Researcher: The target is the leucine-rich repeat domain of an F-box/LRR-repeat protein 15/At3g58940/PEG3-like protein from Brassiceae.

Its sequence: MRFEIEEERGVSPLQILRMDANEIKKARTKWILYLPRNVYTSKTLVKLSLAGNRFVVDVPSLPCLPWLQTLVLLDVVYKDENSHVRLLADCPALSCLEVFRDMGDNVTRFIVKVPSLKSFTYSKLINIRDSGTSSLVLDSPGLRHLNLSDPFRDHGPIQNMPHLEMAYVHCKETTLDSA

The starting 67-residue minibinder: RPFREPENVEYAFAIELEDRDGRVTTAIAFFFKDDPDGAYAVTLDADDNVLEERDPASKDELQAWLN

Backbone model:
Amino acid sequence: MRFEIEEERGVSPLQILRMDANEIKKARTKWILYLPRNVYTSKTLVKLSLAGNRFVVDVPSLPCLPWLQTLVLLDVVYKDENSHVRLLADCPALSCLEVFRDMGDNVTRFIVKVPSLKSFTYSKLINIRDSGTSSLVLDSPGLRHLNLSDPFRDHGPIQNMPHLEMAYVHCKETTLDSA
Amino acid sequence: RPFREPENVEYAFAIELEDRDGRVTTAIAFFFKDDPDGAYAVTLDADDNVLEERDPASKDELQAWLN
Repeated sequence: MRFEIEEERGVSPLQILRMDANEIKKARTKWILYLPRNVYTSKTLVKLSLAGNRFVVDVPSLPCLPWLQTLVLLDVVYKDENSHVRLLADCPALSCLEVFRDMGDNVTRFIVKVPSLKSFTYSKLINIRDSGTSSLVLDSPGLRHLNLSDPFRDHGPIQNMPHLEMAYVHCKETTLDSA
Repeated sequence: RPFREPENVEYAFAIELEDRDGRVTTAIAFFFKDDPDGAYAVTLDADDNVLEERDPASKDELQAWLN
């Protein structure tokens, strides 16, 4: 059984980067990179994970990700206030979304309106300075699993999710389980 | 060969892609504490074996390789 080792390798390089997220420094400005344009129109992707604040999410005018089921956005920068909205709107099969945000990602209202979404994990690294305001607007009525880590509780109403099976809300240094 | 994280990494960025056939490809670029204009880039398979590696000399070279 040549593939038994793969279970012990459940920690991908991307997961390793996420484990060190507290220590990831802001990207230096010289090297700003963009996700390849053909990724936004991939007809074969089921999972896309991006990490690092040297990536700019710049969504083309006609994105199309019909099979994407899992999207992970760790400390990326958005081209404008609505880039994430356009990206999410073109993921009709998206069932799992994980977002980690740091200050300066160019979005003040993070809007998640995804009818197909079943699992949402949202973490916002509010540096200890609390230097800005940021809000989460969540309107995903099919959601079953919710994991929020938002020290300011700066999220909109968390209501109208009749299918919610588990919710985890973590305040800065306190863990709350509402399920 | 198995991938090993370079030393003196200041930060990194990564893309992980999985397609409908279950094939996973990861692209990572590392930037170093003592060489802010240099990068090491690698692509990995699902078992974290190195498929390709580059030492890009510029942003444009890295972007082209990523594309």

Where is the site?

Modeller: The binder's first strand pairs with the target's backbone from T44 to A51, while its helix covers target loop residues W31 to Y34. All structures and binding changes here are computed, not measured.

Researcher: In the first trial, do the binder replacements A14→I and S58→M compromise binding?

Modeller: No, predicted binding is about level, so the starting sequence remains the working design. I14 keeps its backbone hydrogen bond to target A51 and adds contact with target P13, L14 and L17, without evident benefit. Binder position 58 only grazes target W31 either way.

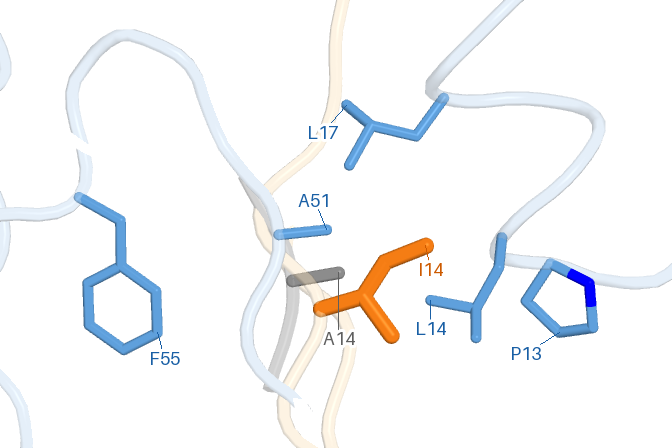
A14→I beside target P13, L14, L17 and A51, with the old side chain gray, the new one orange and the target blue. In every panel, a dashed line is a polar contact in that particular model; the description keeps to bonds found in a majority of the models.

Researcher: If Y11→S and F13→D were the only differences, would binding stay the same?

Modeller: No, it is predicted to increase, and both are kept. Binder Y11 lay against target R54, and F13 against target L33 and F55. In a shifted pose, S11 hydrogen-bonds to R54, while D13 forms a salt bridge with it and hydrogen-bonds to the target backbone at N53 and R54. Polar partners plausibly suit this charged loop.

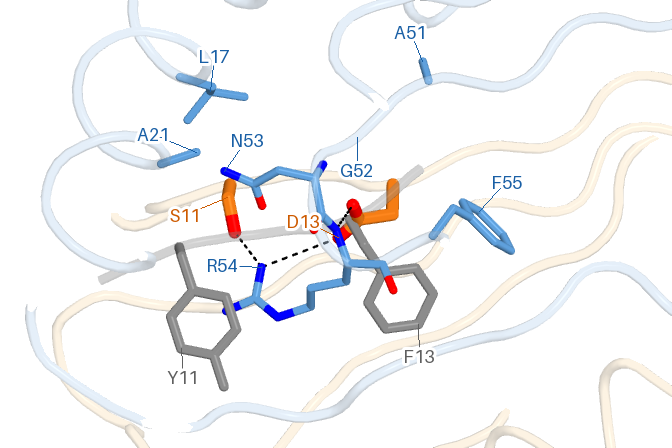
F13→D and Y11→S near target N53, R54 and F55.

Researcher: Do R20→Y and A39→S strengthen binding?

Modeller: No, predicted binding is far weaker, with no reliable placement of the binder, so both are dropped. Binder R20 rested on target T44, V46 and W67, and A39 on target W31. Disturbing either patch could be responsible.

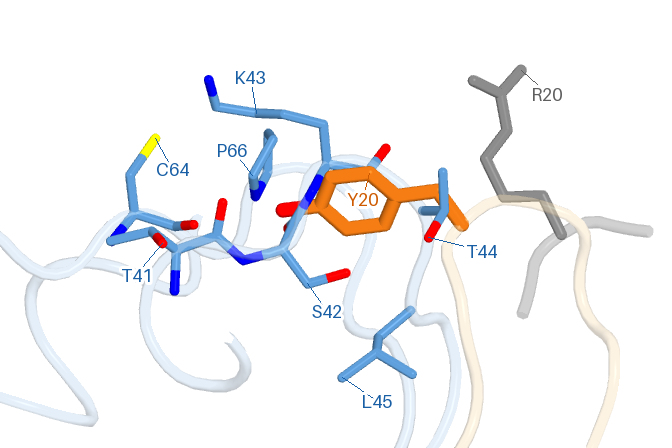
R20→Y laid onto the earlier pose, near target K43, T44 and L45.

Researcher: Do D19→T and F31→K compromise binding?

Modeller: Yes, in the prediction, and neither is kept. Binder T19 touches target T44 as aspartate did. Binder F31 lay against target W31 and R54, but in the shifted pose lysine retains only W31. A positive charge may be unwelcome near that arginine.

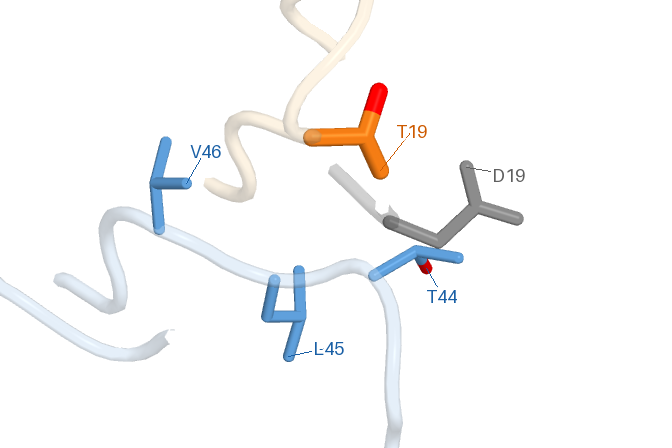
D19→T beside target T44, L45 and V46.

Researcher: With A12→V, A14→F, A39→G and A46→E, would binding be unchanged?

Modeller: No, it is expected to fall sharply, and the working design stands. The pose becomes uncertain. Binder A14 paired with target A51 and A39 touched target W31, while A12 and A46 made little contact. Crowding along the strand or a loosened loop is conceivable, but the four cannot be separated.

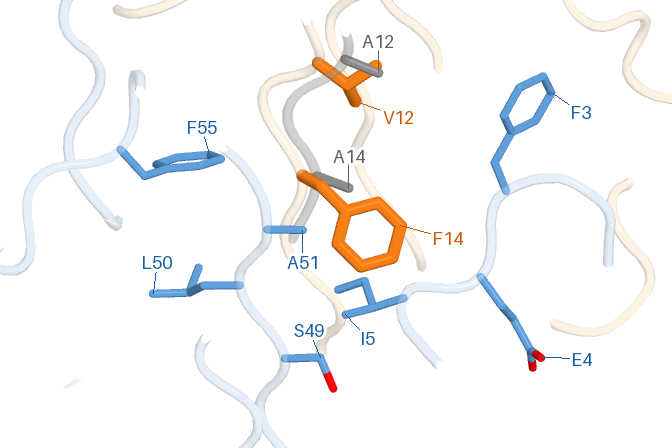
A14→F and A12→V laid onto the earlier pose, near target S49, A51 and F55.

Researcher: Do L17→H and F30→Y strengthen binding?

Modeller: No, modelled binding is much weaker, with no dependable pose, and both are discarded. Binder L17 sat against target L45, a nonpolar spot that may suit histidine poorly. Binder F30 had no consistent target contact.

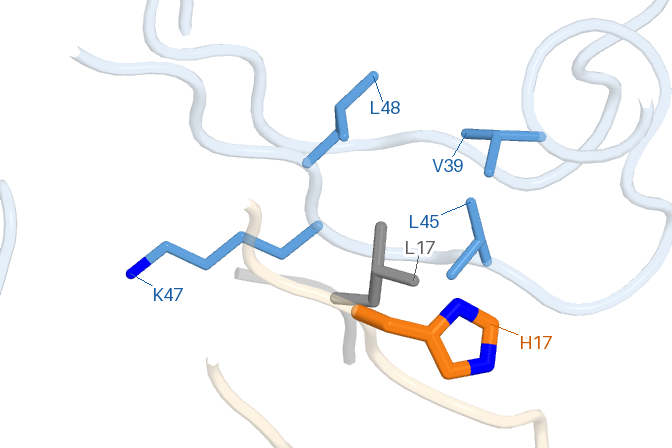
L17→H laid onto the earlier pose, near target V39, L45 and L48.

Researcher: Do E10→D and D48→T compromise binding?

Modeller: Yes, severely in the prediction, so neither stays. Binder E10 touched target I24 and formed a salt bridge with target R28, which the shorter aspartate might not reach. Binder D48 had no lasting contact. Without a trustworthy pose, that explanation is tentative.

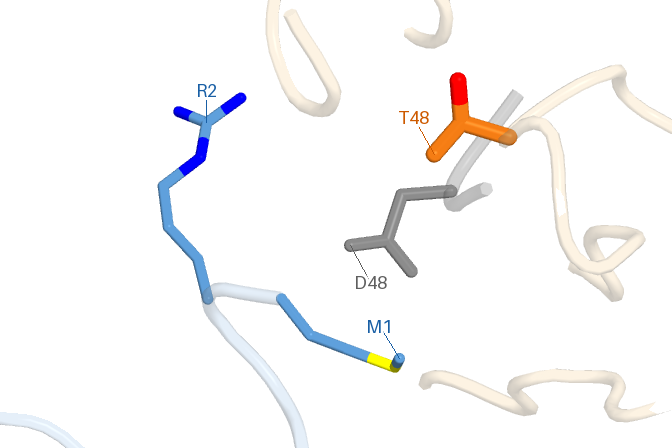
D48→T laid onto the earlier pose, near target M1 and R2.

Researcher: If only S11→Y and L62→I differed, would binding hold steady?

Modeller: No, computed binding drops steeply, the pose is unresolved, and both are rejected. Binder S11 hydrogen-bonded to target R54, and L62 covered target W31 and L33. Tyrosine was accommodated in the starting design, so it may fit poorly beside D13, or isoleucine's branching may upset the helix.

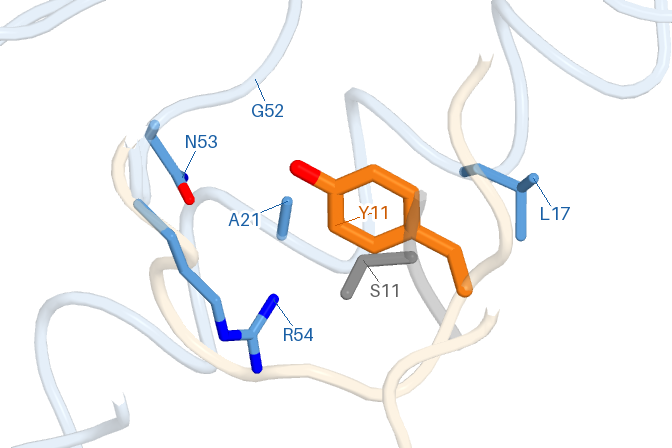
S11→Y laid onto the earlier pose, near target G52, N53 and R54.

Researcher: Do A14→S and K59→N strengthen binding?

Modeller: Yes, predicted binding improves, and both enter the working design. Binder S14 preserves the backbone bond to target A51. N59 touches target W31 and I32 as lysine did, but its amide adds a hydrogen bond to the I32 backbone, a plausible contributor. Binder E16 also gains a salt bridge with target K47, and binder D37 meets target K30.

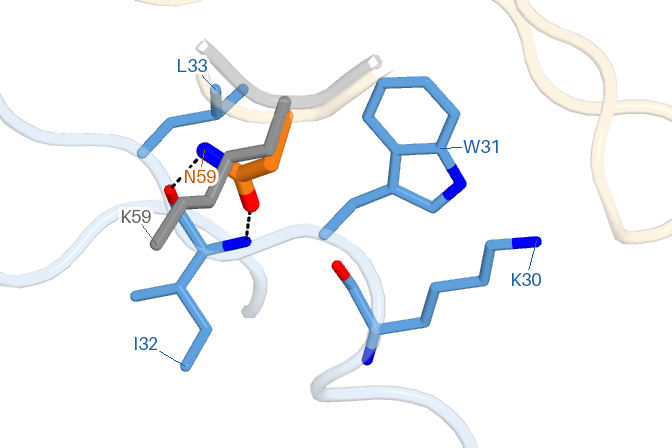
K59→N beside target K30, W31, I32 and L33.

Researcher: Do D13→N, E16→L, L17→A and F30→Y compromise binding?

Modeller: No, they are predicted to roughly match the working design, which stays as it is. Binder N13 and L16 lose the salt bridges to target R54 and K47 but keep their hydrogen bonds to the target backbone. A17 hardly reaches target L45, and Y30 has no regular contact. Those bridges appear dispensable in this combination, and tolerating Y30 casts suspicion on H17 in the earlier pair.

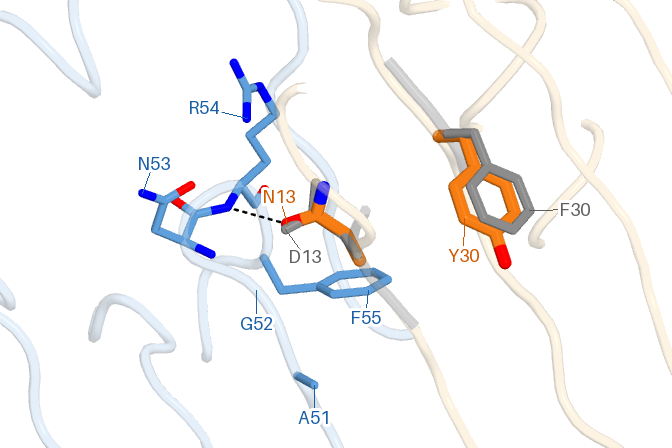
D13→N and F30→Y, with target G52, N53, R54 and F55.

Researcher: With just E18→Q and L62→M, would binding remain the same?

Modeller: Yes, about the same by prediction, so neither is adopted. Binder Q18 retains the backbone bonds to target V46 and K47, which need no side-chain charge. Flexible, nonpolar M62 covers target W31 and L33 as leucine did.

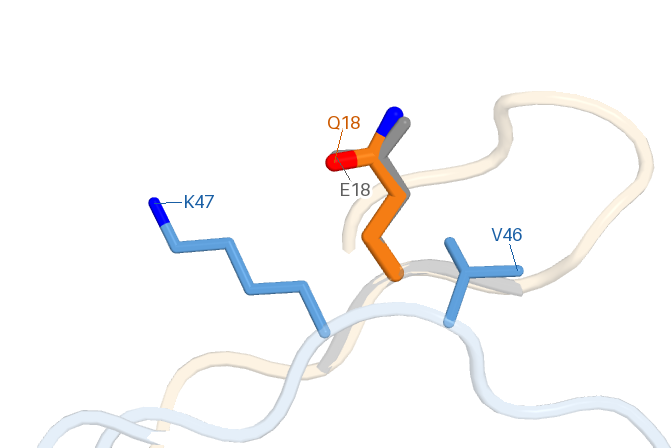
E18→Q beside target V46 and K47, with the old binder laid onto the new pose.

Researcher: Do R20→L and F31→M strengthen binding?

Modeller: No, it is predicted to weaken, and both are dropped. The pose shifts, yet binder L20 still meets target T44, V46 and W67, and M31 still meets target W31 and R54. The contacts leave the loss unexplained.

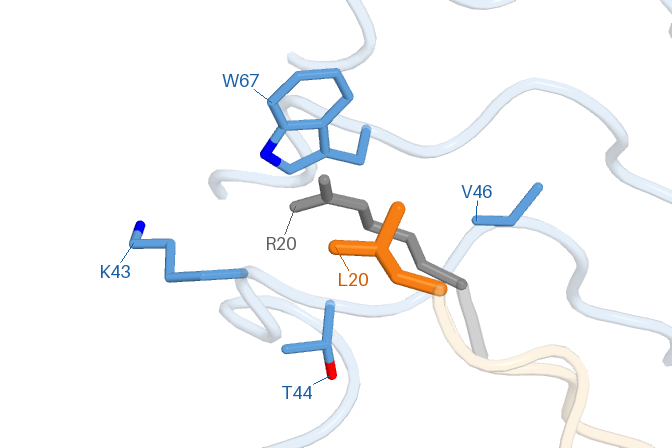
R20→L near target T44, V46 and W67, with the old binder laid onto the new pose.

Researcher: Do P2→K, A12→H, E16→F and L44→I compromise binding?

Modeller: No, they bring a predicted improvement, and all are carried forward. Binder F16 trades the salt bridge with target K47 for packing against K47 and S49, keeping its backbone bond. A ring can lie along lysine's hydrocarbon stem, which may help. The other three make no sustained target contact but could act through the fold.

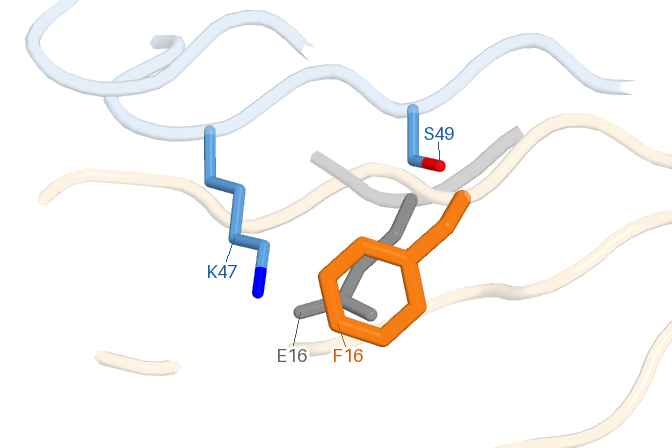
E16→F beside target K47 and S49.

Researcher: If D19→F and W65→F were the only changes, would binding stay level?

Modeller: No, modelled binding rises, and both join the working design. Binder D19 touched target T44, whereas F19 also reaches target L45, perhaps covering more nonpolar surface. Binder position 65 has no stable contact before or after. Binder D37 gains a backbone hydrogen bond with target K30, while D13 loses its bond to target N53.

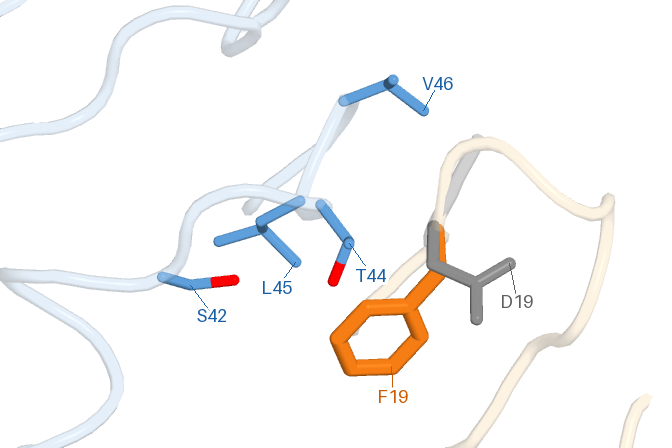
D19→F beside target T44, L45 and V46.

Researcher: Do E18→Y and F31→W strengthen binding?

Modeller: No, predicted binding is far weaker, and neither is retained. The binder sits differently, with Y18 backbone-bonded to target Q15 and I16 instead of V46 and K47. The binder's new tryptophan still touches target W31 and R54. Either larger side chain might disrupt the original strand pairing.

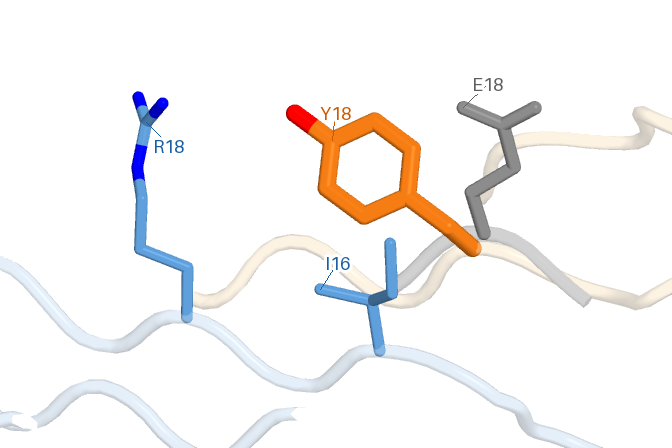
E18→Y near target I16 and R18, with the old binder laid onto the new pose.

Researcher: Which design is best overall?

Modeller: The one completed by D19→F and W65→F. It has a confidently modelled interface and is predicted to bind far better than the start.

Its sequence: RKFREPENVESHDSIFLEFRDGRVTTAIAFFFKDDPDGAYAVTIDADDNVLEERDPASNDELQAFLN

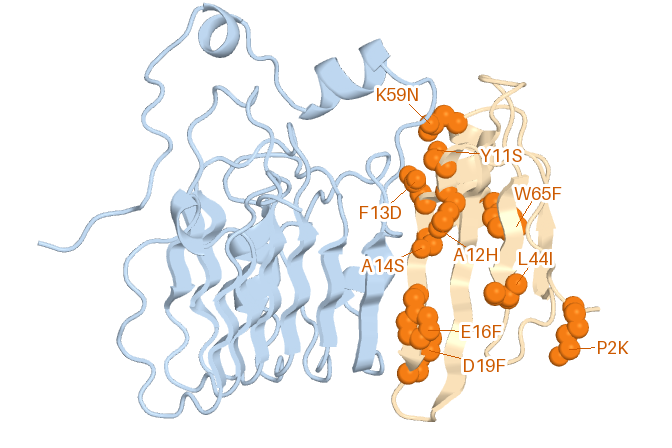
The final complex, with the target pale blue, the binder pale orange and side chains that differ from the start as orange spheres.

Researcher: What does this target want from a binder?

Modeller: The predictions favor a strand whose positions 14, 16, 18 and 20 pair with the target backbone from A51 to T44. Along it, they favor a small residue at 14, nonpolar I15 against target L35, L50 and F55, phenylalanines at 16 and 19, glutamate or glutamine at 18, and arginine at 20. Near target R54, they favor serine at 11 and aspartate or asparagine at 13. Around target W31 to Y34, they favor binder F31, A39, N59, Q63 and leucine or methionine at 62.

They argue for caution with histidine at binder position 17, tyrosine at 18 or 20, shortening E10, and replacing F31 or A39. Every replacement came with others, so these preferences remain inferences.